Substitutions in a nanobody against an ABM domain-containing protein

The target is an ABM domain-containing protein from Gammaproteobacteria.

Target sequence: MGAMFTMIMVQSTFQLDPEKKDKVISLMKNMVRLCRQEHGCLSYEYYEGITDPYQVILLQEWENAECLQEHYQTDHMAIFLSKLGKYLDNPVSTRSYVSDETTTVDEHSSKQPTKETLKSGQTIH

Starting nanobody (VHH), numbered sequentially along the chain: QVQLVESGGGLVQPGGSLRLSCAASGRIDPYYIINWVRQPPGKGLEWVSGILLIGGNTTYADSVEGRFTIIRDNDKKMVYLQMTSLKTEDTAVYYCARTQLGSPEFEYEGQGTQVTVSS

The two are predicted to dock like this:
């Protein structure tokens, strides 16, 4: 019995392009409807910033890590990510928290990554 | 953060095949793209292929499309680059790197894996 399963909170922050916001919000609304029906989904909702309506924060809560992994494997998650890539011009910032064992699951690597920007222009959209 | 360690390079003849492996450990972020980038001798980094870690969509540089296949195995937390019909211009150090959806910045941690294609 190695894993005591406790709630996982995931926060994702999106900075939306004003010209593409309506399309992204439509995709997000569909995700809210579908994700709330998933086993172990305790809450799932997107919020706009009061002073910046193009900043949108997703807050989601899952009963345990297993439920979150099942969520990532759903068809609607894959479809959402595929469509979302067409409309994002800014990186998504994501953090996860587990209530018991760690302060965050975003704990530091022992190695520093090397960052570079390539001019190939080929990325997944 | 996911940590990336690549392996599987080697010496191969033109027309040959080779599979590179990238072990991806740590927390899964659904917005991560796992990429192969390469550095040919005396040149800068060149993007080769990418896969959306959770969603599975793939993309390829024109120079490798039809010859290379990027494959993920989420159960084993592995990403592979299956290379076929190798050419001498594919000679490079290959790195496994991550990108966030919506960002052009690549991040990598490994030393790379050398692929040498020569007759």

All structures and binding outcomes here are computed predictions, not measurements.

Is the I33L/L52R design likely to gain or lose affinity relative to the starting nanobody?

Result: It is predicted to lose a great deal. Binder L52 rests against target L81, while binder I33 has no lasting contact, and the variant cannot be placed reliably on the target. A charged arginine probably suits a leucine neighbour poorly, although either substitution could be responsible. The starting nanobody remains the working design.

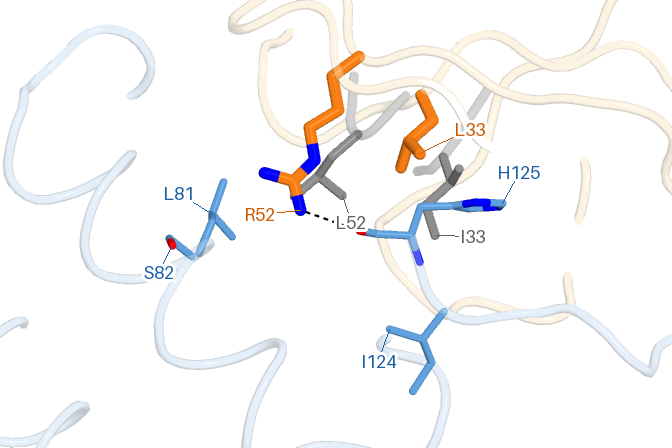
I33L/L52R near target L81, S82, I124 and H125, with old side chains in gray, new ones in orange and target residues in blue. The close-ups each come from a single predicted structure, whose polar contacts are dashed; a bond that most other predictions lack is treated as absent in the text.

Would the L52W/E105D design outcompete the working design for the target?

Result: No, it is predicted to lose. Beforehand, binder L52 meets target L81 and binder E105 only grazes target T117; afterwards, no convincing bound arrangement emerges. Tryptophan may be too bulky here, but its effect cannot be separated from that of E105D. Neither is kept.

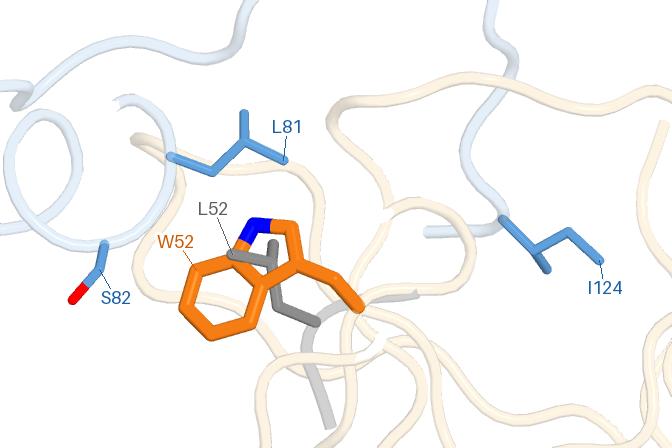
L52W with target L81, S82 and I124.

Suppose we introduce P104K. What happens to binding?

Result: Predicted binding increases, and this becomes the working design. Neither proline nor lysine at binder position 104 holds a steady contact, but binder Q100 now packs against target V92. Replacing a rigid proline may let the loop settle better, an indirect effect.

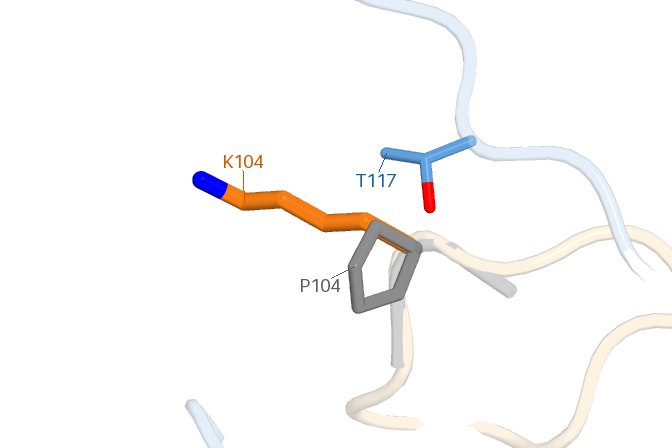
P104K with target T117.

Would you keep the G102M design or drop it?

Result: Drop it; predicted binding suffers badly. Binder G102 forms a hydrogen bond with target N90, backbone to backbone, and the methionine variant has no dependable placement. Glycine may supply the close approach or backbone shape that this bond needs.

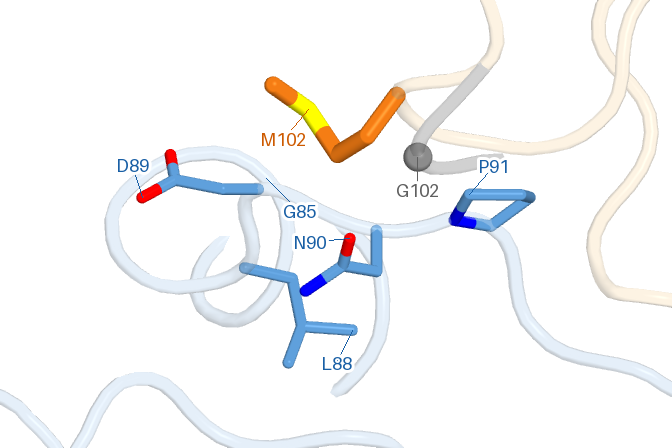
G102M with target G85, L88, D89, N90 and P91.

A quick check on I33T/S103R: gain, loss, or wash?

Result: A predicted loss, so the working design stands. Binder position 33 still has no stable contact. Binder R103 keeps the serine's packing against target P91 and adds a hydrogen bond to the backbone of target D89. However, the nanobody shifts: its Y31 gains target L84 and its L101 gains target L81, while its L52 leaves L81 and its L101 loses a backbone hydrogen bond with target V92. The new contacts apparently do not repay those lost.

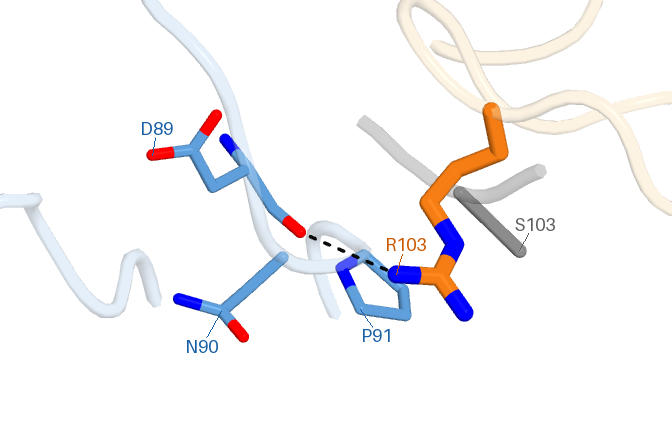
S103R with target D89, N90 and P91.

Is the T59L design likely to gain or lose affinity?

Result: It is predicted to lose heavily and is set aside. Binder T59 has no consistent partner on the target, yet with leucine there the complex cannot be modelled with confidence. The contacts do not explain this loss.

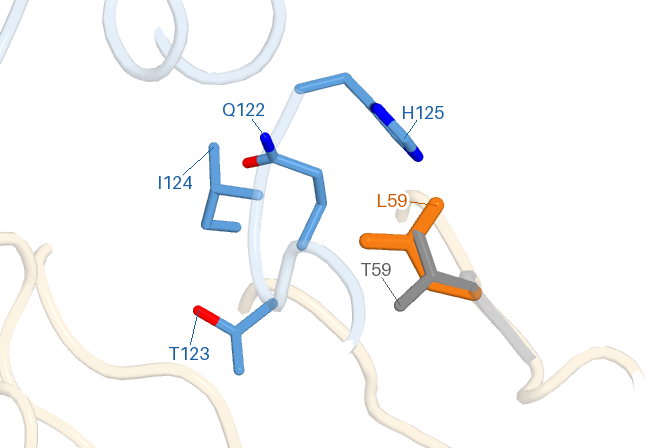
T59L overlaid on the earlier design's pose, with target Q122, T123, I124 and H125.

Would the T59N design outcompete the working design?

Result: Plausibly not; the predictions look evenly matched, and threonine stays. Unlike the threonine, binder N59 brushes target Q122, T123 and I124, and binder W47 now leans on Q122. These contacts near the end of the target chain seem to add little. Comparison with T59L suggests that the position tolerates a polar side chain better than a hydrophobic one.

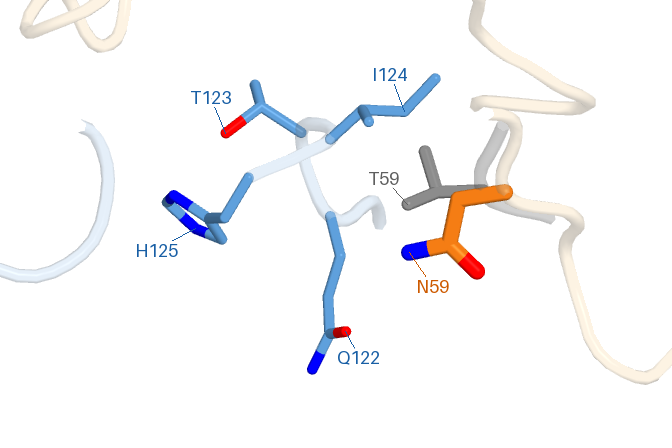
T59N with target Q122, T123, I124 and H125.

What happens to binding if we introduce R27K?

Result: Predicted binding decreases sharply, so arginine stays. Binder R27 forms a salt bridge with target D106 in the starting model, but in the working design it only skims target S96. Lysine preserves the charge, yet leaves no reliable model of the complex. So light a contact does not account for so large a loss.

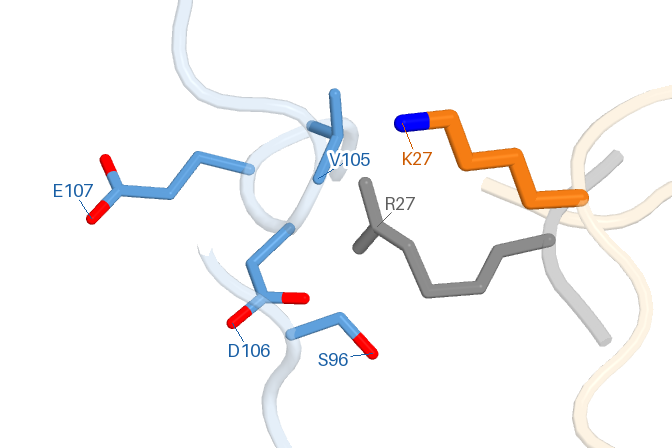
R27K overlaid on the earlier design's pose, with target S96, V105, D106 and E107.

Would you keep or drop the Y31R design?

Result: Drop it; modelled binding suffers greatly. Binder Y31 lies against target F14, L81 and V92, and the variant finds no clear seat on the target. These hydrophobic residues probably suit an aromatic ring much better than a flexible, charged side chain.

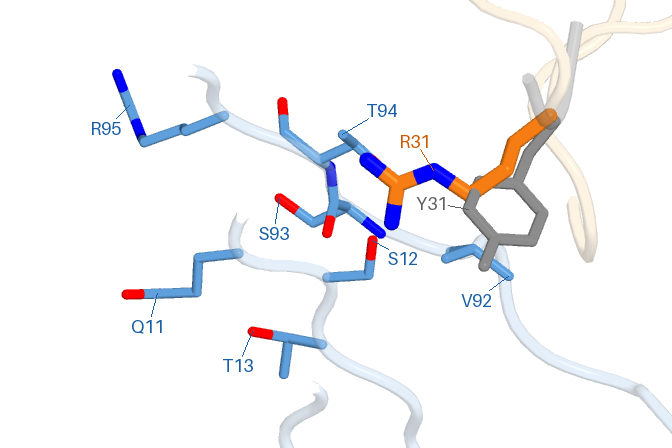
Y31R overlaid on the earlier design's pose, with target Q11 to T13 and V92 to R95.

Is L52Y/I54V a gain, a loss, or a wash?

Result: A predicted gain, and both substitutions join P104K in the working design. Binder Y52 keeps the leucine's contact with target L81. Binder V54 retains the isoleucine's partners, target Y72 and L81, and adds target M77. The nanobody shifts, so that its P30 leaves M77 and its N57 hydrogen-bonds to the backbone of target A78. A ring paired with a smaller branched side chain may fit this helical surface better, but neither substitution can take the credit alone.

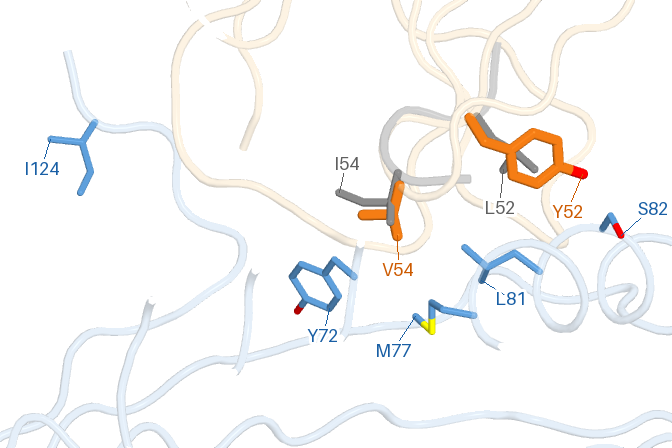
L52Y/I54V with target Y72, M77, L81, S82 and I124.

Is the G102K design likely to gain or lose affinity?

Result: A large loss is predicted, and glycine stays. Binder K102 packs against target G85, L88 and D89 and hydrogen-bonds to the backbone of G85, but the glycine's backbone bond with target N90 is gone. The nanobody moves, and although its P30 regains target M77, its L101 comes away from target G85 and L88. Together with G102M, this suggests that a long side chain here disrupts the loop's fit, even when it makes contacts of its own.

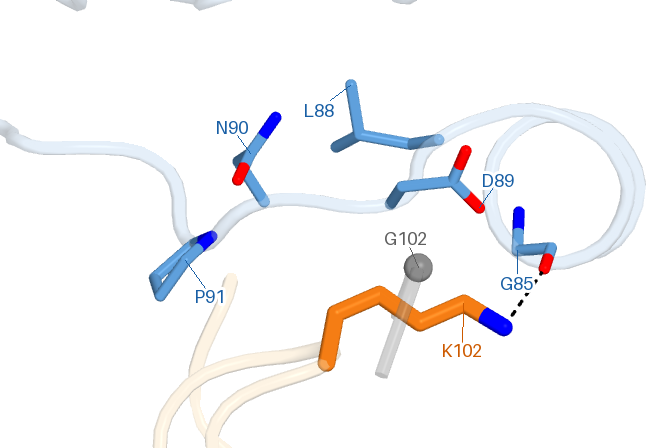
G102K with target G85, L88, D89, N90 and P91.

Would the R27L/P30D design outcompete the working design?

Result: No, it is expected to lose by a wide margin and is not kept. Binder R27 has only a glancing contact with target S96, whereas binder P30 sits against target Y72; the variant's placement is uncertain. Aspartate is plausibly a poor replacement for proline beside an aromatic ring, but R27K also fares badly, so either substitution may contribute.

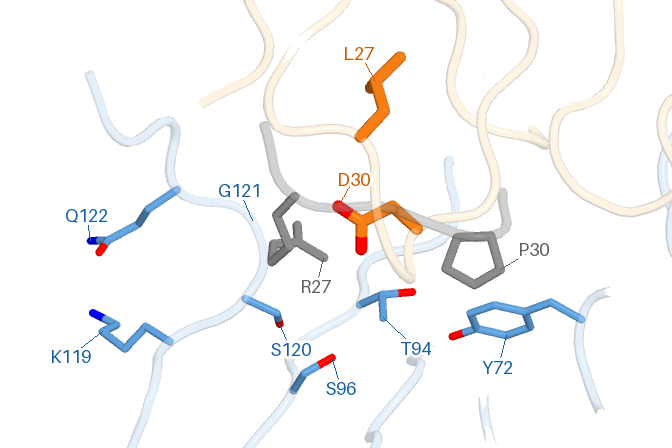
R27L/P30D overlaid on the earlier design's pose, with target Y72, T94, S96 and K119 to Q122.

Suppose we introduce Y52N. How does binding respond?

Result: Predicted binding decreases, so tyrosine stays. Where binder Y52 packs against target L81, asparagine hardly reaches it. The nanobody also shifts, and its Y31 loses contact with target S12. A short polar side chain probably covers the leucine less well than the ring does.

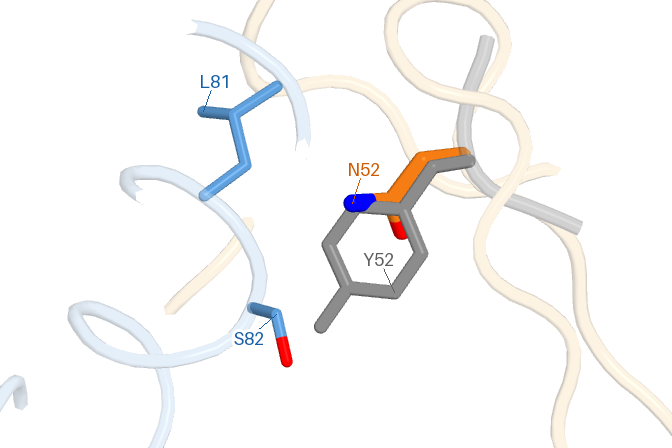
Y52N with target L81 and S82.

Would you keep the G55V design or drop it?

Result: Keep it; predicted binding improves, making this the working design. Binder G55 only grazes target Y72 and A78, whereas valine nestles against target M77, A78 and L81. Nearby, binder P30 regains target M77, binder V54 makes a backbone hydrogen bond to target Q73, and binder N57 packs against target A78. Some packing is lost: binder I28 with target Y72, binder Y31 with target S12, and binder V54 with target M77. Valine likely fills a hydrophobic space that glycine leaves open.

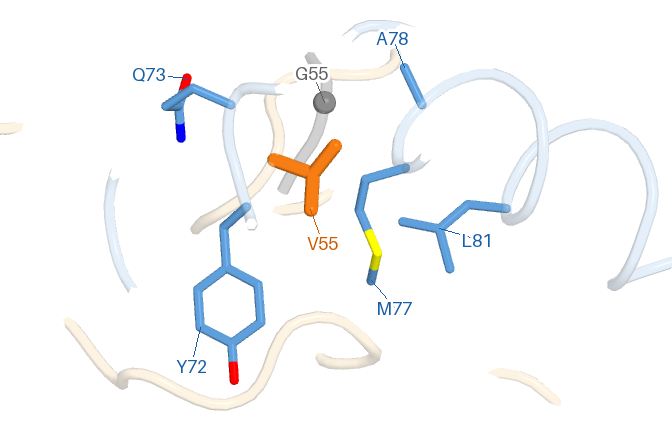
G55V with target Y72, Q73, M77, A78 and L81.

A quick check on N57S/L101R: gain, loss, or wash?

Result: A large predicted loss, and the working design is unchanged. Binder N57 touches target A78 and hydrogen-bonds to its backbone. Binder L101 lies against target L84, G85 and L88 and shares a backbone hydrogen bond with target V92. The variant yields no trustworthy complex. Placing a charge among those leucines is a likely cost, though the shorter serine may also give up the bond to A78.

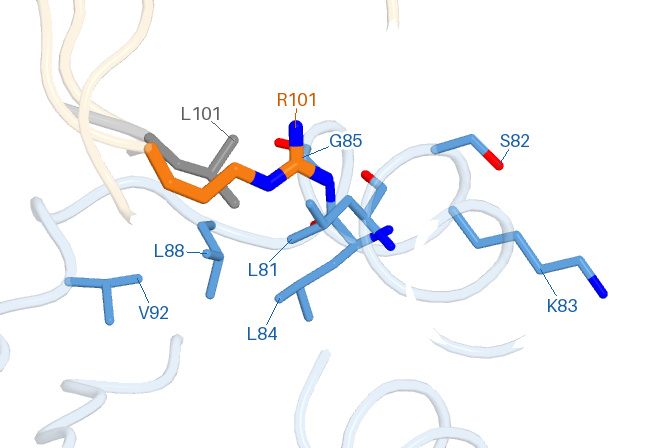
L101R overlaid on the earlier design's pose, with target L81 to G85, L88 and V92.

The best design overall is L52Y/I54V/G55V/P104K. It is predicted to bind far better than the starting nanobody, and confidence in its modelled interface is moderate.

Final sequence: QVQLVESGGGLVQPGGSLRLSCAASGRIDPYYIINWVRQPPGKGLEWVSGIYLVVGNTTYADSVEGRFTIIRDNDKKMVYLQMTSLKTEDTAVYYCARTQLGSKEFEYEGQGTQVTVSS

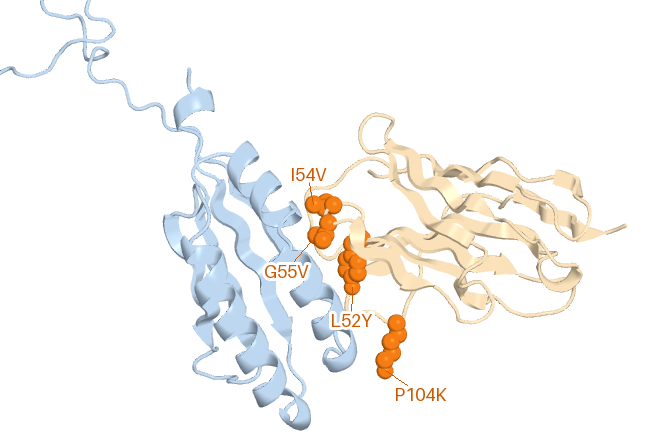
The whole final complex, with the target in pale blue, the binder in pale orange and the side chains that differ from the start as orange spheres.

The predictions favor a binder that covers the target's hydrophobic surface around L81 with well-fitted, uncharged side chains. Aromatic rings suit binder position 31, against target F14, L81 and V92, and position 52, against L81. Compact nonpolar residues, binder P30, V54 and V55, suit the helical stretch from target Y72 to L81, and binder L101 suits target L84, G85 and L88.

They also favor keeping hydrogen bonds to the target's backbone: binder N57 to target A78, binder Q100 and L101 to target V92, and binder G102 to target N90. Away from these contacts, they prefer lysine over proline at binder position 104, arginine at 27, and threonine or asparagine over leucine at 59. They argue against charges facing the hydrophobic surface, a short polar residue or possibly tryptophan at binder position 52, long side chains at 102, and new contacts that come at the expense of existing backbone pairing.